# Reshaping an antibody interface with LSm1

The target was LSm1, the U6 snRNA-associated Sm-like protein, with this sequence: MNYMPGTASLIEDIDKKHLVLLRDGRTLIGFLRSIDQFANLVLHQTVERIHVGKKYGDIPRGIFVVRGENVVLLGEIVSENC

The starting binder was this antibody Fv: VH: QVQLQESGPGLVKPSETLSLTCTVSGGPVRSIDQAWGWIRQPPGKGLEWIGSIFINDVTDYNPSLKSRVTISVDTSKNQFSLKMNSMTAADTAVYYCAREDLRDYGGGHLSSSGTLDYWGQGTLVTVSS VL: QSALTQPPSVSGAPGQRVAISCTGSSANINPDNYVHWYQQLPRTAPKLLIYGNSKRASGVPDRFSGSQSGTSASLVITGLQPEDEADYFCQSNDISEDTAVFGTGTKVTVL

The site lay mostly on the target's beta strands, where hydrophobic Val42, Ile63 and Val65 sat among polar residues such as Ser34, Asp36 and His44. All three VH CDR loops reached this surface, while VL met Gln45 and the stretch around Pro60.

Every structure and binding outcome here was predicted by computer, and none was measured. Each mutant was compared with the reference, the best design up to that point. Binder residues carry a VH or VL label, unlabelled residues belong to the target, and numbering runs sequentially along each chain.

## CDR-H2 and CDR-H3 against the strands

We begin with VH N56W/VL S96Y. VH Asn56 had hydrogen-bonded to Ser34 and rested against Asp36, while VL Ser96 only grazed Gln45. The mutant ranked far worse. Its pose was too uncertain to read contacts from, so we can only suspect that a bulky ring suited one or both polar spots poorly.

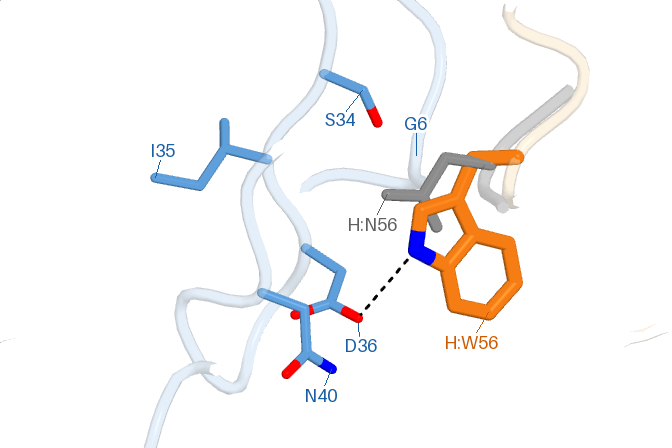
VH N56W is shown with the old side chain in gray, the new one in orange, and target residues including Ser34, Asp36 and Asn40 in blue. Dashes in these pictures mark polar contacts in a single prediction; only those that persist from model to model count as bonds in the text.

Next came VH L110Y/S113D. VH Leu110 had leaned on Val65, and VH Ser113 had no lasting contact. Predicted binding improved, and this mutant became the reference. VH Tyr110 paired its backbone with that of Val65 and hydrogen-bonded to Arg67, while VH Gly108 gained a backbone bond to Arg67. Since VH Asp113 made no steady contact, the tyrosine seemed the likelier contributor, although the aspartate could have influenced the loop's shape.

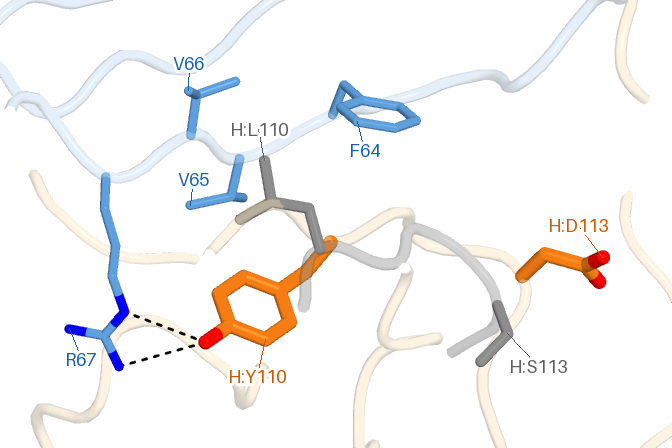
VH L110Y/S113D is shown with target Phe64, Val65, Val66 and Arg67.

VH I55N/L102V changed two aliphatic residues. VH Ile55 had covered Val42 and Val65, and VH Leu102 had just brushed Val65. Predicted affinity was much lower. VH Asn55 found a hydrogen bond to Asp36, but VH Val102 had no stable contact and the VH Gly108 backbone bond disappeared. The new polar contact probably could not repay the lost packing and backbone bonding.

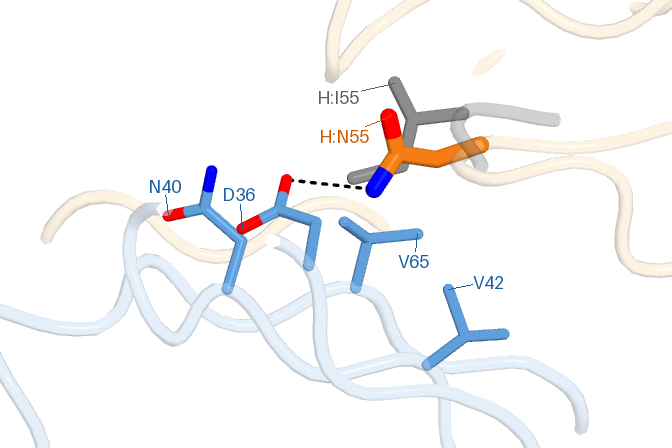
VH I55N appears among target Asp36, Asn40, Val42 and Val65.

In VH T59Y/S111A, the threonine had lightly touched Arg33 and His44, and the serine had lain against Phe64. The predicted effect was negative. VH Ala111 still met Phe64, and VH Tyr59 only skimmed His44. These local contacts explained little, though VH His109 did lose a hydrogen bond to Asp24.

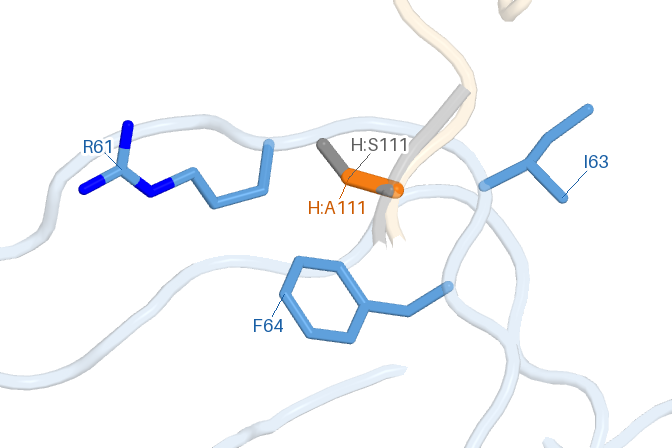
VH S111A is drawn beside target Arg61, Ile63 and Phe64.

## CDR-H3 from Ile63 to Arg67

Now consider VH H109F/Y110L. VH His109 had nestled among Leu22, Arg26, Phe64 and Val66, hydrogen-bonding to Asp24 and Arg26, while VH Tyr110 had bonded to Val65 and Arg67. This mutant underperformed badly in silico. VH Phe109 kept much of the packing but neither hydrogen bond, and VH Leu110 held the Val65 backbone but released Arg67. This stretch seemed to need polar groups as well as bulk.

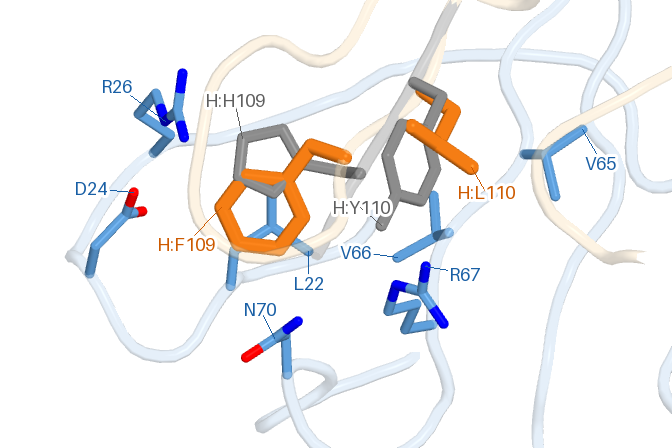
VH H109F/Y110L is shown with target Leu22, Asp24, Arg26, Val65 and Arg67.

VH Y110S/S112T altered residues whose backbones had paired with Val65 and Ile63, respectively. Predicted binding was reduced. Both new residues contacted Arg61, and the backbone pairings passed to VH His109 and VH Ser111. The loop had apparently slipped by one residue along the target strand, into a less favorable alignment.

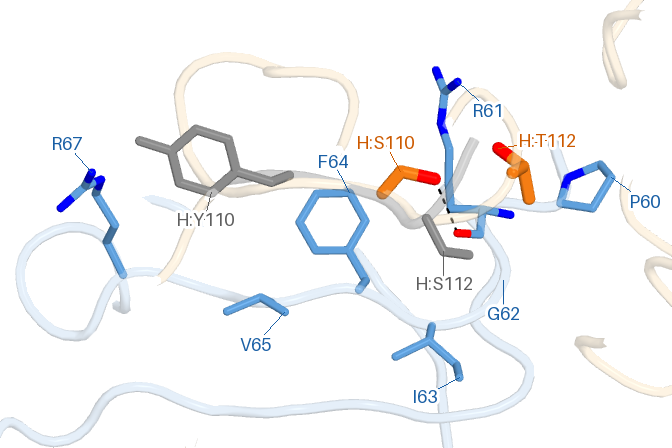
VH Y110S/S112T appears alongside target Arg61, Ile63, Phe64 and Val65.

With VH I55F/G108I, both side chains grew. VH Ile55 had sat on Val42 and Val65, and VH Gly108 had bonded to the Arg67 backbone. The predicted effect was strongly negative. Yet VH Phe55 kept both valines and added Asn40, while VH Ile108 kept its bond and reached Leu22, Asp24 and Asn70. The bulk may have displaced neighbors, since VH Asn56 stopped packing against Asp36 and VH Tyr105 left Arg61 and Phe64.

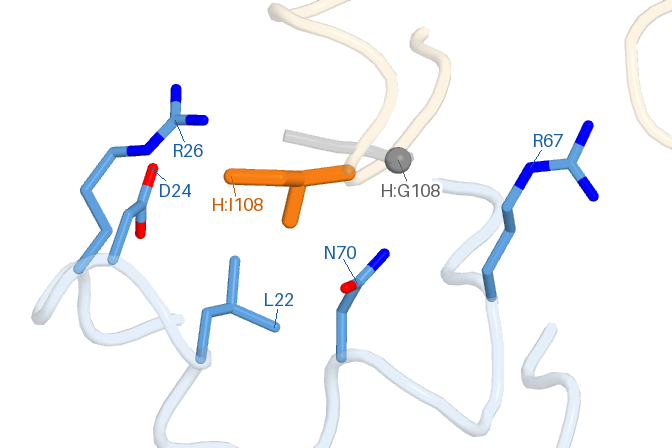
VH G108I is drawn with target Leu22, Asp24, Arg67 and Asn70.

## Around Arg26, Arg61 and the neighboring strands

VH Y105R/VL I95L involved both chains. VH Tyr105 had rested against Arg26, Arg61 and Phe64, and VL Ile95 against Pro60 alone. The mutant ranked better, and both substitutions entered the reference. VL Leu95 spread across Pro60, Arg61 and Gly62. VH Arg105 still lay on Arg61 and Phe64, and both it and VH Gly106 made backbone hydrogen bonds with Arg26. These gains presumably outweighed placing a positive charge near Arg61.

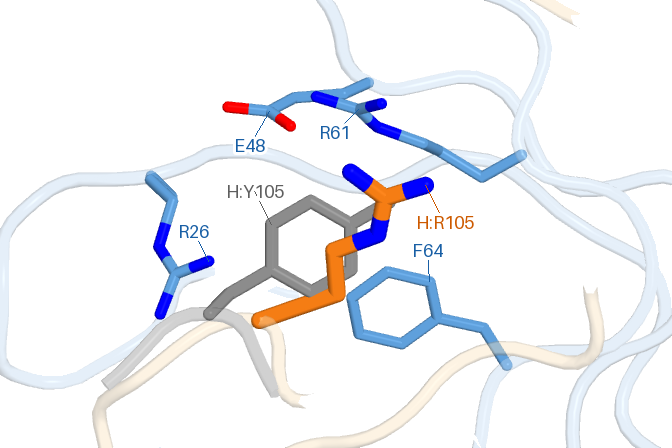
VH Y105R is shown among target Arg26, Glu48, Arg61 and Phe64.

VH Y110G/S112K returned to the residues paired with the backbones of Val65 and Ile63. Predicted binding was sharply reduced. Both pairings vanished, VH Gly110 made only glancing contacts, and VH Lys112 sat near the like-charged Arg61. Added flexibility, charge repulsion or both could have loosened the loop.

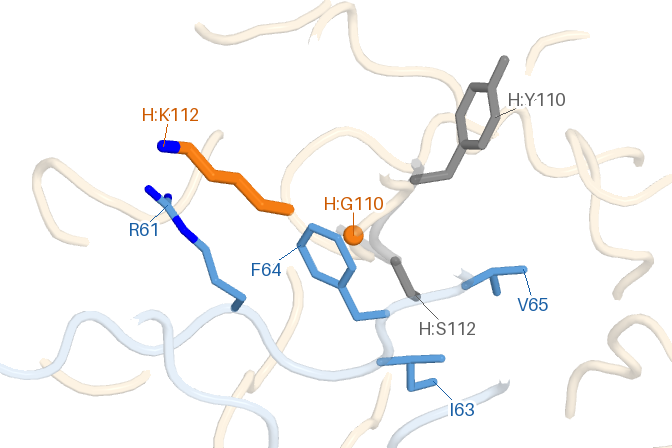
VH Y110G/S112K appears with target Arg61, Ile63, Phe64 and Val65.

VH D60K/G108D changed charge at two positions. VH Asp60 had hydrogen-bonded to His44, while VH Gly108 by now only brushed Arg67. The mutant ranked far below the reference. VH Lys60 rested on Ile63 without the His44 bond, and VH Asp108 scarcely reached Asn70. VH Arg105 also lost its bond to Arg26, suggesting that the disturbance spread through CDR-H3.

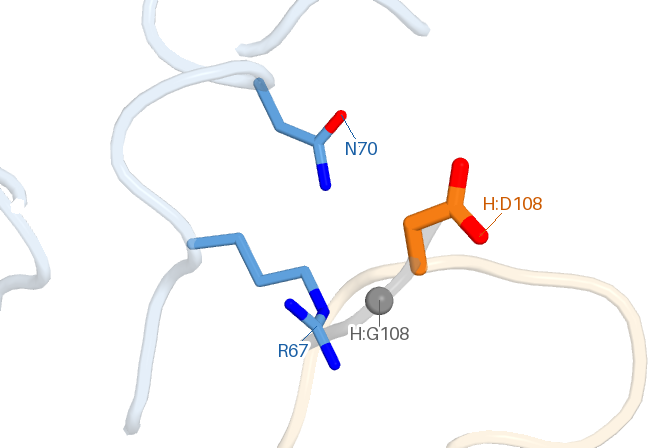
VH G108D is drawn near target Arg67 and Asn70.

Then came VL D32S/L95I. VL Asp32 had lain against Ile59 and Pro60, and VL Leu95 had spanned Pro60 to Gly62. Predicted affinity was far lower. VL Ser32 retained only faint contacts, VL Ile95 withdrew to Pro60, and VH Arg105 lost its hold on Arg26 and Arg61. Leucine's shape plausibly fitted this stretch better, though its effect was not isolated.

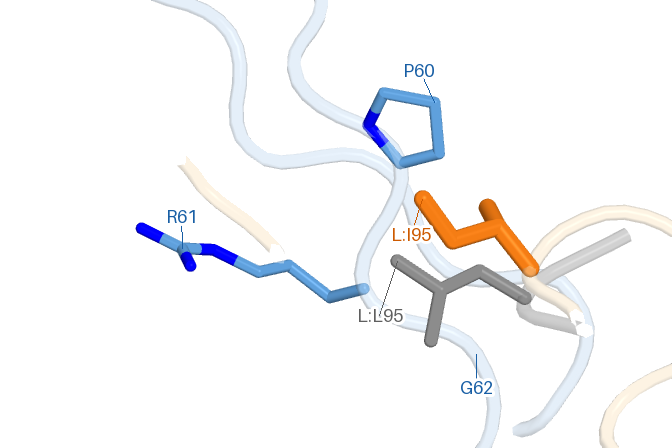
VL L95I is shown beside target Pro60, Arg61 and Gly62.

In VH L102I/G106N, the leucine had grazed Val65, and the glycine backbone had bonded to Arg26. The mutant underperformed in silico. VH Ile102 settled onto Val65 and VH Asp104 gained a salt bridge to Arg26, but VH Asn106 had no steady partner. Both VH positions 105 and 106 lost their backbone bonds to Arg26, perhaps because that arrangement relied on glycine's flexibility.

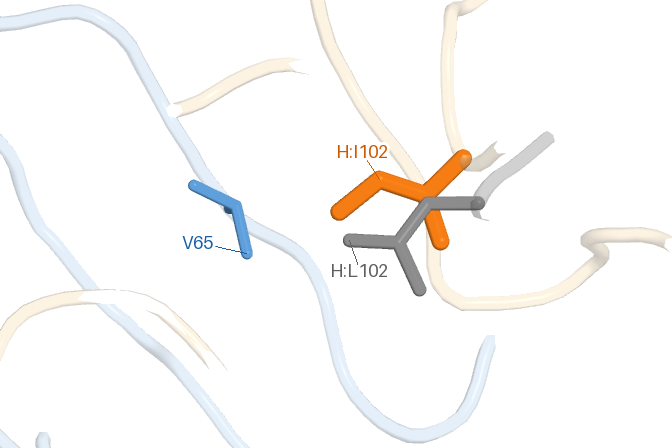
VH L102I appears next to target Val65.

## The Val42 patch and the CDR-L3 edge

VH I55N/Y110N replaced the isoleucine on Val42 and Val65 and the tyrosine paired with the Val65 backbone. Predicted affinity was lower. VH Asn55 again bonded to Asp36, and VH Asn110 preserved the pairing. Lost hydrophobic packing at VH position 55 was a plausible cause, although removing the aromatic ring may also have mattered.

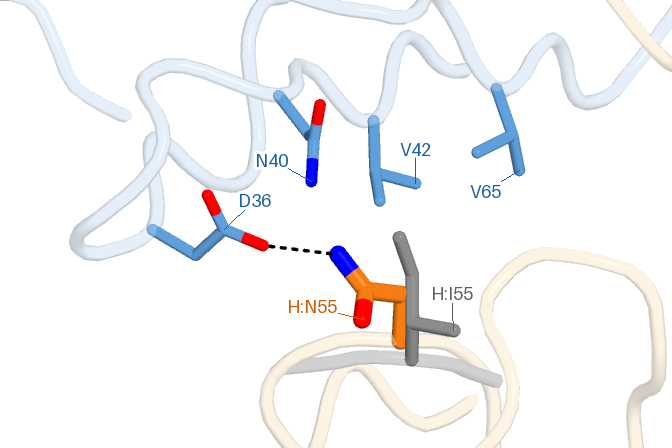
VH I55N is drawn with target Asp36, Asn40, Val42 and Val65.

Take VH G106D/VL D98I next. VH Gly106 had bonded to Arg26, while VL Asp98 had touched His44 and hydrogen-bonded to the backbones of Gln45 and Ile63. The mutant ranked worse. VH Asp106 formed a salt bridge with Arg26, but VL Ile98 had no lasting contact. An isoleucine side chain cannot accept hydrogen bonds, and the salt bridge apparently did not cover that loss.

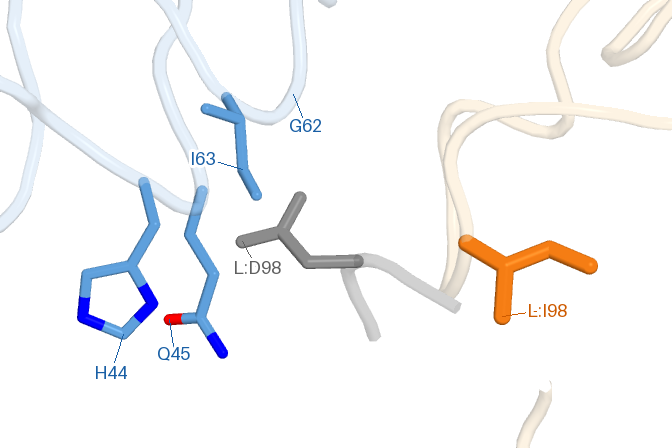
VL D98I is shown with target His44, Gln45, Gly62 and Ile63.

VH T59F/VL L95N exchanged a threonine at the fringe of Arg33 and His44 and the leucine lying across Pro60 to Gly62. Predicted binding was reduced. VH Phe59 hardly met Arg33, whereas VL Asn95 kept the packing and added a bond to the Pro60 backbone. The contacts offered no clear explanation, though VH Asp60 lost its His44 bond.

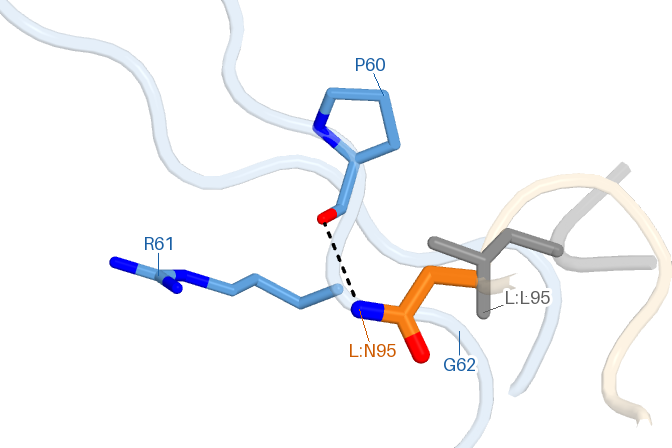
VL L95N appears beside target Pro60, Arg61 and Gly62.

## CDR-H1 and CDR-H3 around Arg67

In VH I32L/H109N, the isoleucine had touched Val65 and Arg67. The histidine had contacted Leu22, Phe64, Val66 and Arg67, bonding to the Arg67 backbone. This mutant outperformed the reference in silico and replaced it. VH Leu32 additionally reached Asn40, while VH Asn109 kept Phe64 and the Arg67 bond and gained a hydrogen bond to Asn70. VL Leu95 also paired with the Gly62 backbone. Together these gains may have offset the smaller footprint at VH position 109 and the departure of VH Ile55 from both valines.

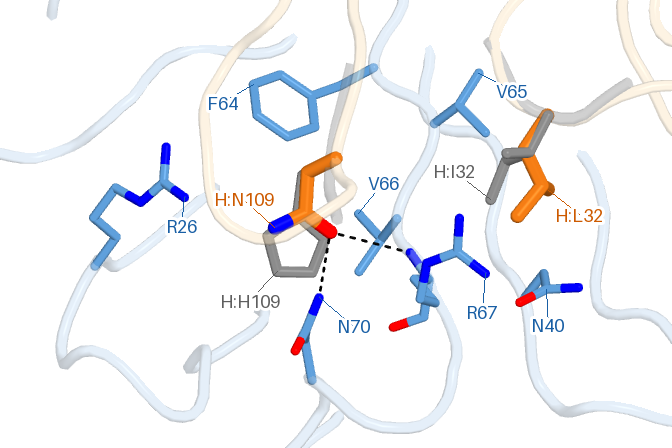
VH I32L/H109N is drawn among target Asn40, Phe64, Val65, Arg67 and Asn70.

VH L32V/S111N shortened the leucine spanning Asn40, Val65 and Arg67 and enlarged the serine against Phe64. The predicted effect was strongly negative. VH Val32 reached only Arg67, VH Asn111 stayed on Phe64, and VL Leu95 lost its Gly62 bond. Valine was probably too short, though the asparagine could have shared the blame.

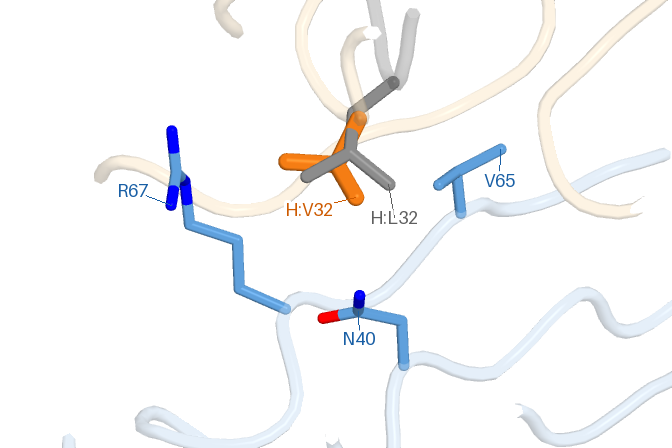
VH L32V is shown with target Asn40, Val65 and Arg67.

## The whole interface

The best design carried VH I32L/Y105R/H109N/L110Y/S113D and VL I95L. It ranked far better than the start, with a confidently predicted interface.

Its sequence was: VH: QVQLQESGPGLVKPSETLSLTCTVSGGPVRSLDQAWGWIRQPPGKGLEWIGSIFINDVTDYNPSLKSRVTISVDTSKNQFSLKMNSMTAADTAVYYCAREDLRDRGGGNYSSDGTLDYWGQGTLVTVSS VL: QSALTQPPSVSGAPGQRVAISCTGSSANINPDNYVHWYQQLPRTAPKLLIYGNSKRASGVPDRFSGSQSGTSASLVITGLQPEDEADYFCQSNDLSEDTAVFGTGTKVTVL

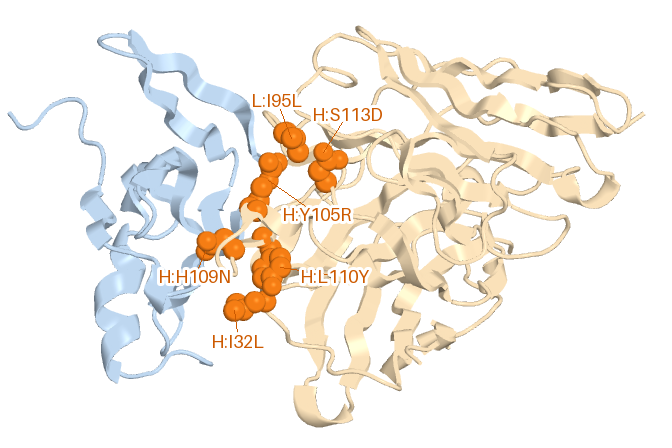
The final complex is shown with the target in pale blue, the binder in pale orange, and side chains that differ from the start as orange spheres.

So what did LSm1 want from a binder? Substitutions always came in pairs, so preferences at single positions remained inferences. Above all, the predictions favored a CDR-H3 lying backbone to backbone with the target strand, with VH Tyr110 opposite Val65 and the small VH Ser112 opposite Ile63. They also favored a polar, hydrogen-bonding side chain at VH 109, serine at VH 111 against Phe64, and glycines at VH 106 to 108, whose backbones reached Arg26, Asn70 and Arg67. VH Arg105 was tolerated beside Arg61 despite its charge.

Around that core, the predictions favored leucines at VH 32 and VL 95, asparagine at VH 56 beside Ser34 and Asp36, and aspartate at VL 98 to engage the target backbone. Mutants that replaced VH Ile55, VH Asp60 or VL Asp32 all ranked worse.

The changes to avoid, by these predictions, were aromatic bulk at VH 55, 56 or 59, side chains on the tested CDR-H3 glycines, and substitutions that shifted or broke the strand pairing. An extra contact or salt bridge did not reliably raise predicted affinity when it came at the cost of hydrogen bonds involving the backbone.